# Substitutions in an antibody against UDP-glucose 4-epimerase

The starting design is an antibody Fv modelled against UDP-glucose 4-epimerase from Burkholderiaceae, possibly a single domain of it.

Target sequence: MTLSGTVVERHWTVSADTSPVPGGFACTIRVSHDGAGGSFAHEFKHFKTFCSEREAVLDGLREGMLWIEQKLSKTFSM

Starting design: VH: QVQLQESGPGLVKPSQTLSLTCSFSGFPESVASMTVGWIRQPSGKGLEWLAYIDYNDREYYNPSLKSRLTISKDTSKNQVSLKITSVTAADTAVYFCARLDELNFDYWGQGTLVTVSS VL: DIQMTQSTSSLSASVGDRVTITCRASQRISFFFAWYQQKPGKAVKLLIYYASNLQSGVPSRFSGSGSGTDYTLTISSLQQEDFATYFCQQSLKYPWTFGQGTKLEIK

Predicted complex (target, then binder):
């Protein structure tokens, strides 16, 4: 059993999915973008183990959105 | 009914270590299951996040102050503590502890004033 | 670091007025945003979380809106007890940062 969450903003999709691990729940974060110049996808794990699946999803979405904002900043500012 | 209460020295001399304690009462869970942070406010100024310690006892610090901060949890006393080393007048502020829940500080103490003065 | 800017440091208004307080982030922060109320000598109170959600126990005259970099707190009909300083906060990127505050003064 897993919990997942998704946010879509400006052609980016962020998803966070939990999995049970010793000590709580791990979170896998996926970011993707479909645009005229092609598609992009990236997956990474959250650095924390959570006691709550709700917190895992929430903080996973936060890390995914942060990743996107940092990438967009470098892409457009360079 | 639920309550966070800060405790501190009131007055600290420059270069000394400032020690603060946050006590919890009326909550159904112990601090072992909470994420707790510290925020300060210099007189007439804005709020500055200092640190938090989570339910896995991982510590997170404001990078600008990290070298001087230590946050810790004492579950036997149901308390969270913050230490700030090498204080100066710039550390004069009201210090708050607050519970962090789902990225929001939903319960705060009333604050304790610490003055750094010769 | 993400800077949070409240362009107005002080507002004066009368009971019954609609008041809007604004906050701008130095980068986009999505819904990782909250509003807090501070009254002299009292604990800080969470008003709005995730940009637009009203915290339990907060009067319905308070509302939050905004996205991207621009956020607002609205008090639809100002009451005497709403005299306070209001702070915005981002929770997207460490260090979490607060606006400088907007002091609301009631005539």
């Amino acid at each position: 059993m897993t919990l997942s969450g998704t946010v879509v903003e400006r052609h980016w999709t962020v998803s966070a999915d939990t999995s049970p691990v010793p000590g709580g729940f791990a979170c896998t974060i996926r970011v993707s973008h479909d645009g005229a110049g092609g598609s992009f996808a990236h997956e990474f794990k959250h650095f924390k183990t959570f006691c709550s699946e709700r917190e895992a999803v929430l903080d996973g979405l936060r890390e995914g959105m942060l990743w996107i904002e940092q990438k967009l900043s470098k892409t457009f500012s360079m | 009914q639920v309550q966070l209460q800060e405790s501190g020295p009131g007055l600290v001399k420059p270069s000394q270590t400032l020690s603060l304690t946050c006590s919890f009462s009326g909550f159904p869970e112990s601090v072992a299951s909470m994420t707790v942070g510290w925020i300060r406010q210099p007189s007439g100024k804005g709020l500055e996040w200092l640190a938090y310690i989570d339910y896995n006892d991982r510590e997170y610090y404001n990078p600008s102050l990290k070298s001087r901060l230590t946050i810790s949890k004492d579950t036997s006393k149901n308390q969270v503590s913050l230490k700030i080393t090498s204080v100066t007048a710039a550390d004069t502020a009201v210090y708050f502890c607050a519970r962090l829940d789902e990225l929001n500080f939903d319960y705060w103490g009333q604050g304790t004033l610490v003055t750094v003065s010769s | 670091d993400i800077q949070m800017t409240q362009s107005t440091s002080s507002l004066s208004a009368s009971v019954g007025d609609r008041v809007t307080i604004t906050c701008r982030a130095s980068q986009r922060i999505s819904f990782f945003f909250a509003w807090y109320q501070q009254k002299p000598g009292k604990a800080v109170k969470l008003l709005i979380y995730y940009a637009s959600n009203l915290q339990s126990g907060v009067p319905s005259r308070f509302s939050g809106s905004g996205s991207g970099t621009d956020y607002t707190l609205t008090i639809s009909s100002l009451q005497q007890e709403d005299f306070a300083t209001y702070f915005c906060q981002q929770s997207l990127k460490y260090p979490w940062t607060f606006g400088q505050g907007t002091k609301l003064e009631i005539k």

All structures and binding effects here are computed, not measured. Numbering is sequential along each chain. Antibody residues are marked heavy or light, and all others belong to the target.

CDR-H2 lies along the target loop from F47 to C51, while CDR-H3 meets the neighbouring helix at R54, L58 and R62. The light chain follows that helix to M65 and L66 and also reaches the strand residues V7 and E9. Each variant is made from, and compared with, the best design so far.

## 1. Heavy E102->F

How does heavy E102->F affect binding?

Prediction: Greatly impaired binding. This CDR-H3 glutamate forms a salt bridge with target R54 and rests against L58. With phenylalanine, the antibody cannot be placed reliably, plausibly because a neutral ring cannot replace the charge pairing.

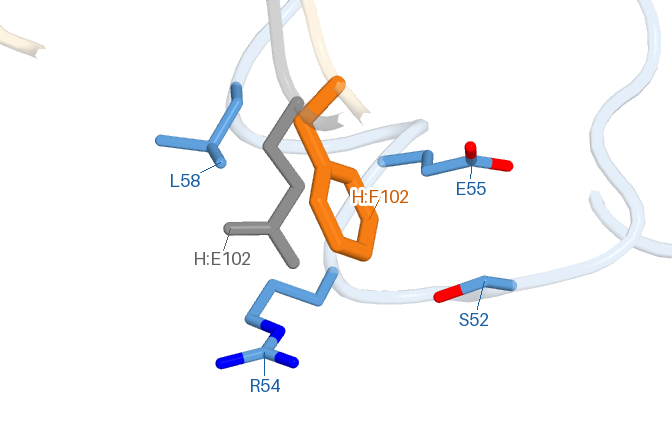
Heavy E102->F, with the old side chain gray, the new one orange, and target R54, E55 and L58 blue. In every panel, a dashed line is a polar contact in that particular model; the text goes by what most predictions agree on, which may be fewer bonds.

## 2. Heavy L103->S

Does heavy L103->S make the antibody bind better?

Prediction: No, it binds far worse. The CDR-H3 leucine sits against target L58 and R62, whereas the serine variant has no dependable binding position. A small polar side chain probably covers this stretch of helix poorly.

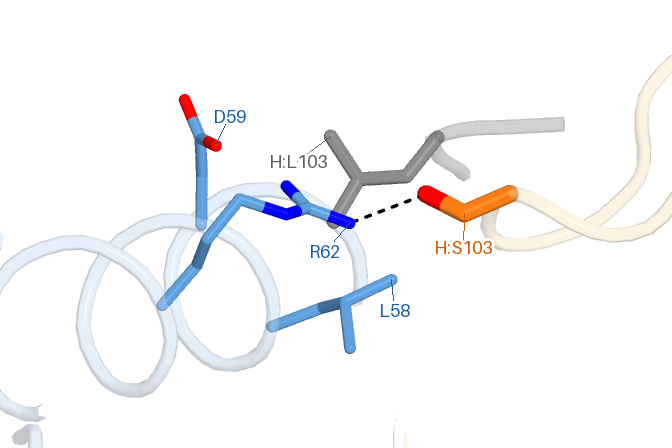
Heavy L103->S beside target L58, D59 and R62.

## 3. Light R28->H

Does binding rise after light R28->H?

Prediction: No, it stays about level. In CDR-L1, arginine pairs with target E9 but lies near the like charge of R10. Histidine hydrogen-bonds to E9 and still touches R10, so lost attraction and relieved repulsion may cancel. The starting design is retained.

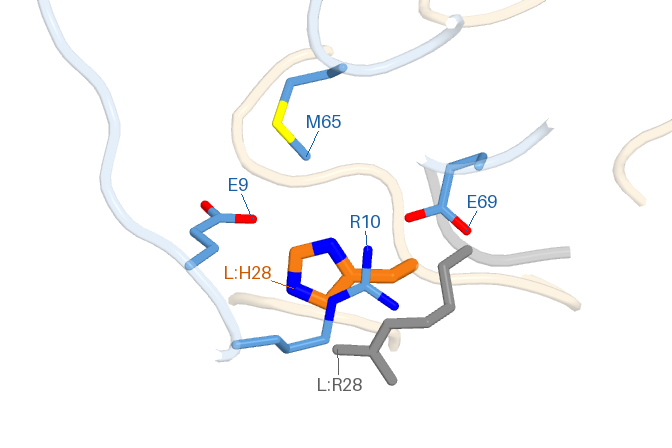
Light R28->H near target E9 and R10.

## 4. Light S91->N

What is the binding outcome of light S91->N?

Prediction: Improved binding. Either side chain at this CDR-L3 position only grazes target R62. Elsewhere, heavy L103 trades contact with target L58 for D59, so the benefit may be indirect, though the contacts leave its cause unclear. The substitution is carried forward.

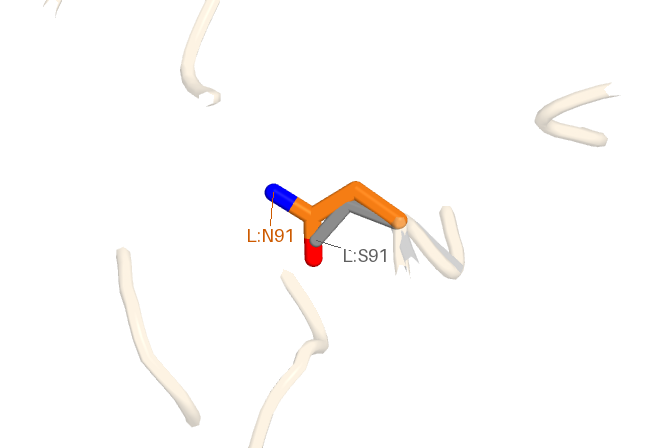
Light S91->N, with no target residue close enough to draw.

## 5. Light K93->R

Does light K93->R strengthen binding?

Prediction: No, binding weakens. Lysine and arginine at this CDR-L3 position are both positive and both lean on target L66. The contacts do not explain the difference, and lysine stays.

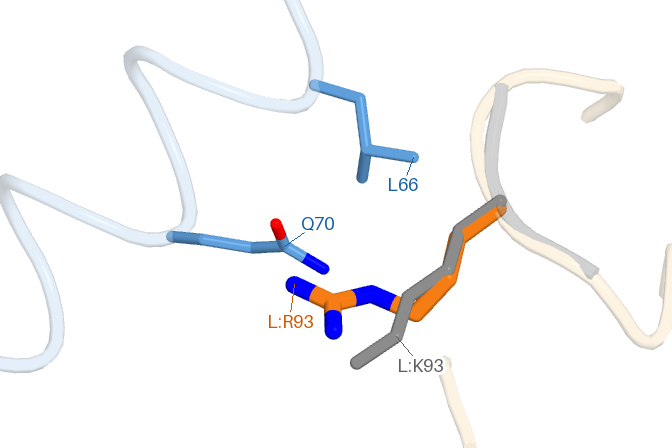
Light K93->R beside target L66 and Q70.

## 6. Light L92->Q

Does binding rise after light L92->Q?

Prediction: No, it falls sharply. This CDR-L3 leucine covers target M65 and L66, while its backbone hydrogen-bonds to R62. The glutamine variant's placement is uncertain. Since glutamine has the same backbone, the likelier problem is a polar amide facing a hydrophobic patch.

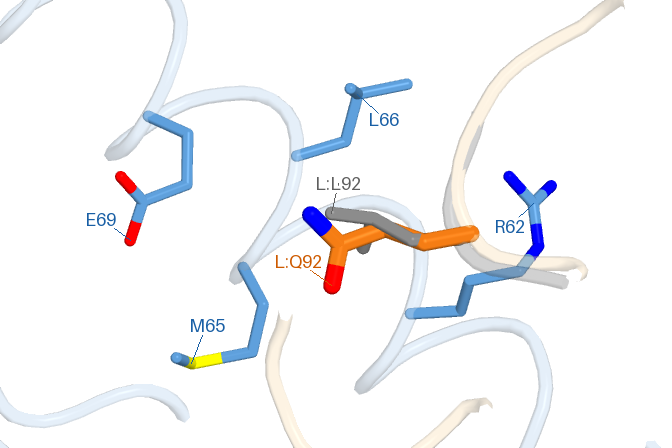
Light L92->Q, laid onto the earlier design's pose, with target R62, M65 and L66.

## 7. Heavy Y55->W

How does heavy Y55->W affect binding?

Prediction: Impaired binding. The CDR-H2 tyrosine lies against target F50, C51 and E55 and hydrogen-bonds to E55. Tryptophan keeps only F50 and C51, and heavy N56 loses its hydrogen bond to the target T49 backbone. The larger ring, lacking a hydroxyl, seems to suit these polar contacts less well.

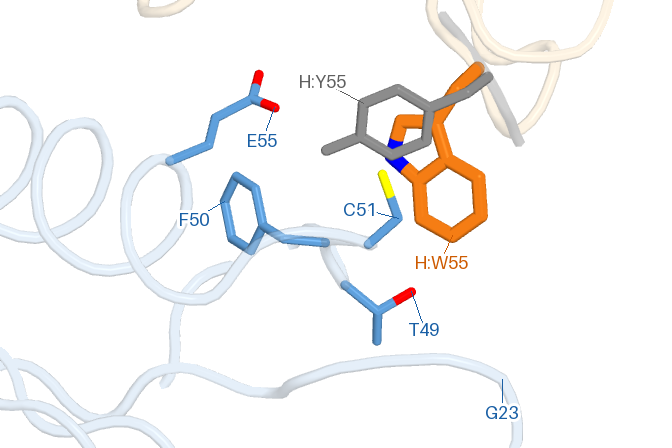
Heavy Y55->W among target T49, F50, C51 and E55.

## 8. Heavy Y55->N

Does heavy Y55->N make the antibody bind better?

Prediction: No, it binds far worse. Asparagine can form hydrogen bonds, but it lacks tyrosine's reach toward target E55 and its broad face against F50 and C51. No trustworthy complex emerges. Together with the tryptophan result, this suggests that both ring and hydroxyl matter.

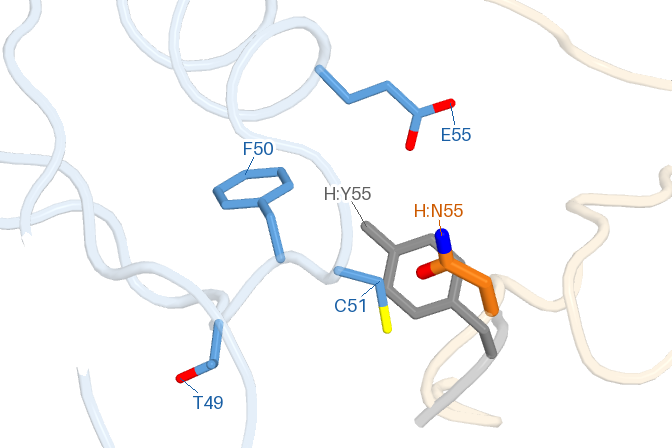
Heavy Y55->N with target T49, F50, C51 and E55.

## 9. Heavy D101->V

Does binding increase with heavy D101->V?

Prediction: Yes, it rises. Neither residue at this CDR-H3 position contacts the target consistently, but heavy Y55 gains a hydrogen bond to the target C51 backbone. Replacing a charge with a branched hydrophobic group may adjust how the loops sit. The substitution joins light S91->N in the best design so far.

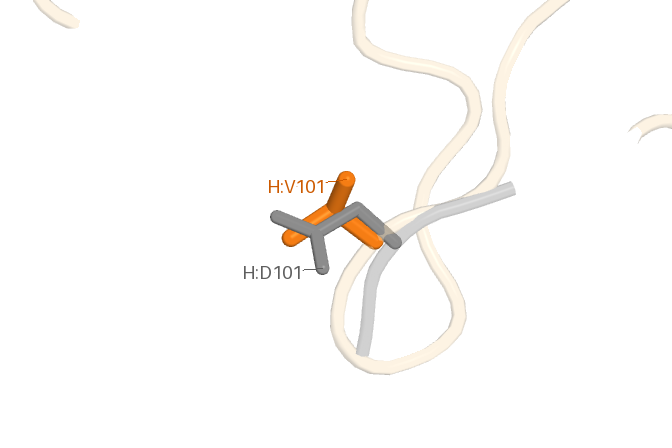
Heavy D101->V, with no target residue within drawing range.

## 10. Heavy R58->P

What is the binding outcome of heavy R58->P?

Prediction: Impaired binding. The CDR-H2 arginine rests on target K48, while proline makes no lasting contact. Heavy D54 gains a salt bridge to K48, but heavy Y55 lets go of target E55 and light Y94 leaves R62. Heavy E102 gains a backbone hydrogen bond to E55 while bringing a like charge near it. Proline's constrained backbone may distort the loop.

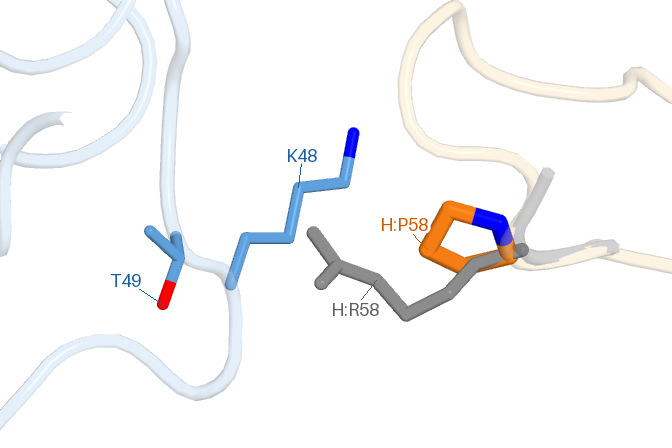
Heavy R58->P beside target K48 and T49.

## 11. Light S52->T

Does light S52->T strengthen binding?

Prediction: No, binding stays about the same. This CDR-L2 position has no regular contact with the target before or after, so the extra methyl group probably has little to act on. Serine is retained.

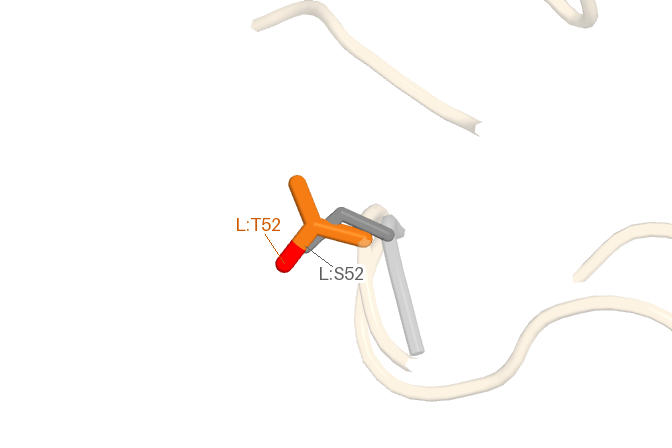
Light S52->T, with no target residue near enough to show.

## 12. Heavy R58->W

Does binding rise after heavy R58->W?

Prediction: Yes, it rises. Contact shifts from target K48 to F47, pairing two aromatic rings and removing a positive charge beside the lysine. Heavy D54 gains a salt bridge to K48, light Q27 a hydrogen bond to E69, and light F31 contact with L58.

These gains apparently outweigh the contacts lost between heavy Y52 and target K48, heavy L103 and R62, and light R28 and R10. Proline also removes the charge and permits that salt bridge, so neither appears sufficient alone. Tryptophan is carried forward.

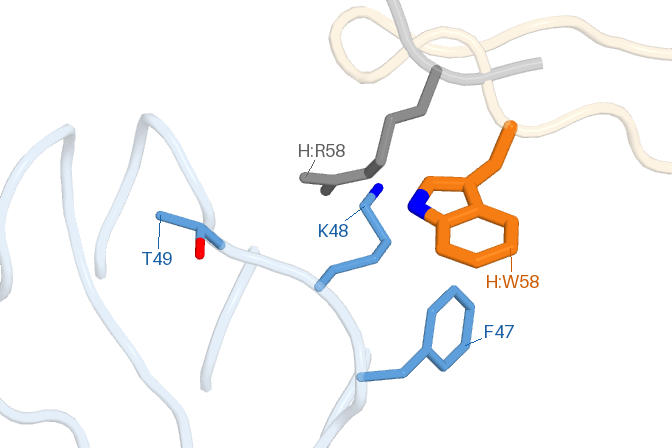
Heavy R58->W beside target F47, K48 and T49.

## 13. Heavy T35->G

How does heavy T35->G affect binding?

Prediction: Greatly impaired binding. Neither residue at this CDR-H1 position steadily touches the target, yet heavy Y55 loses its hydrogen bonds to both C51 and E55. Threonine may brace the binding loops in a way that flexible glycine, with no side chain, cannot.

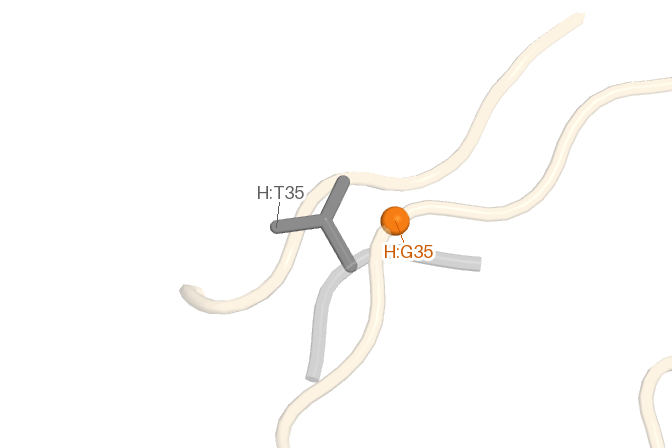
Heavy T35->G, with no target residue close enough to draw.

## 14. Heavy Y55->W

With heavy D101->V/R58->W now in place, does heavy Y55->W make the antibody bind better?

Prediction: No, it binds far worse. Tryptophan touches target T49, F50 and C51 but makes neither of tyrosine's hydrogen bonds. Heavy N56 loses its bond to T49, and light Q27 and light F31 lose their recent gains. New contacts, including a hydrogen bond from light S30 to target E9, do not compensate. The penalty may exceed that in variant 7 because tyrosine now has two bonds to lose.

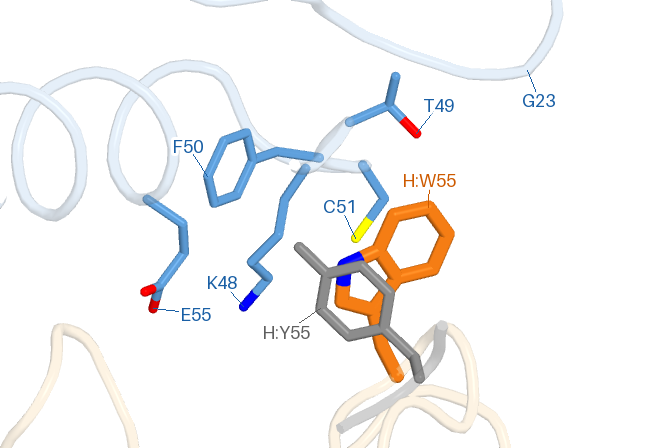
Heavy Y55->W among target T49, F50, C51 and E55.

## 15. Heavy E102->F

Does binding rise when heavy E102->F is made in the best design so far?

Prediction: No, it falls steeply. Glutamate now lies against target R54, E55 and L58 and keeps its salt bridge to R54. As in variant 1, phenylalanine leaves the antibody without a reliable placement, again suggesting that the charge pair matters.

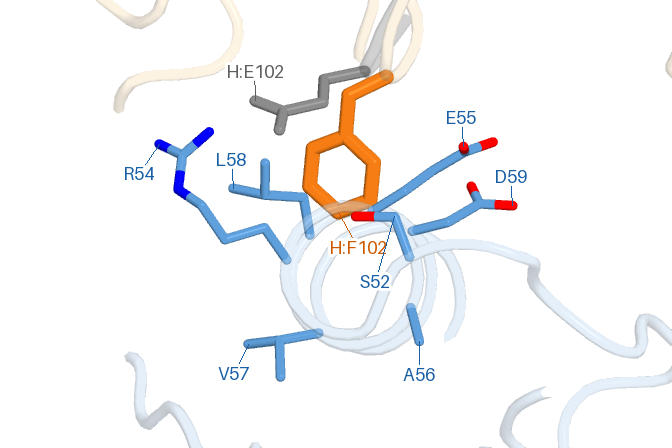
Heavy E102->F, laid onto the earlier design's pose, with target R54, E55 and L58.

## The final design and what the target favors

The best design overall combines light S91->N with heavy D101->V/R58->W. It is predicted to bind far better than the start, and its interface is modelled with confidence.

Final design: VH: QVQLQESGPGLVKPSQTLSLTCSFSGFPESVASMTVGWIRQPSGKGLEWLAYIDYNDWEYYNPSLKSRLTISKDTSKNQVSLKITSVTAADTAVYFCARLVELNFDYWGQGTLVTVSS VL: DIQMTQSTSSLSASVGDRVTITCRASQRISFFFAWYQQKPGKAVKLLIYYASNLQSGVPSRFSGSGSGTDYTLTISSLQQEDFATYFCQQNLKYPWTFGQGTKLEIK

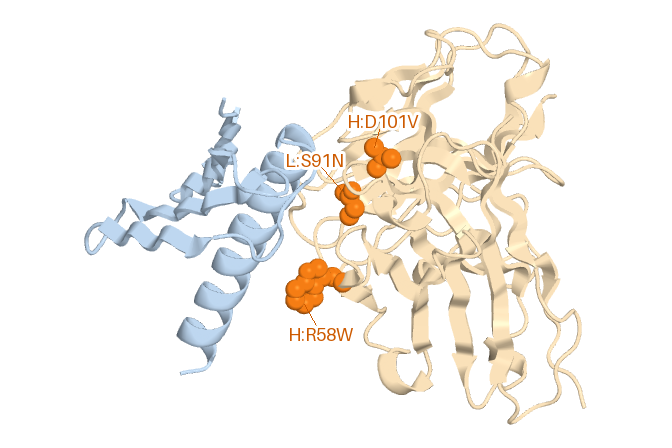
The final complex, with the target pale blue, the antibody pale orange, and side chains that differ from the start as orange spheres.

Along the target loop, the predictions favor tyrosine at heavy 55, covering F50 and hydrogen-bonding to C51 and E55, and tryptophan at heavy 58 against F47. Heavy D54 and heavy N56 add polar contacts to K48 and T49.

Along the helix, they favor glutamate at heavy 102 opposite R54, hydrophobic leucines at heavy 103 and light 92, and lysine over arginine at light 93, which in the final model also pairs with E69. Positions with little or no direct contact count too, with asparagine preferred at light 91, valine at heavy 101 and threonine at heavy 35.

The predictions argue against making those leucines polar, replacing the glutamate with phenylalanine, exchanging the tyrosine for a larger ring or a short amide, and placing proline at heavy 58 or glycine at heavy 35.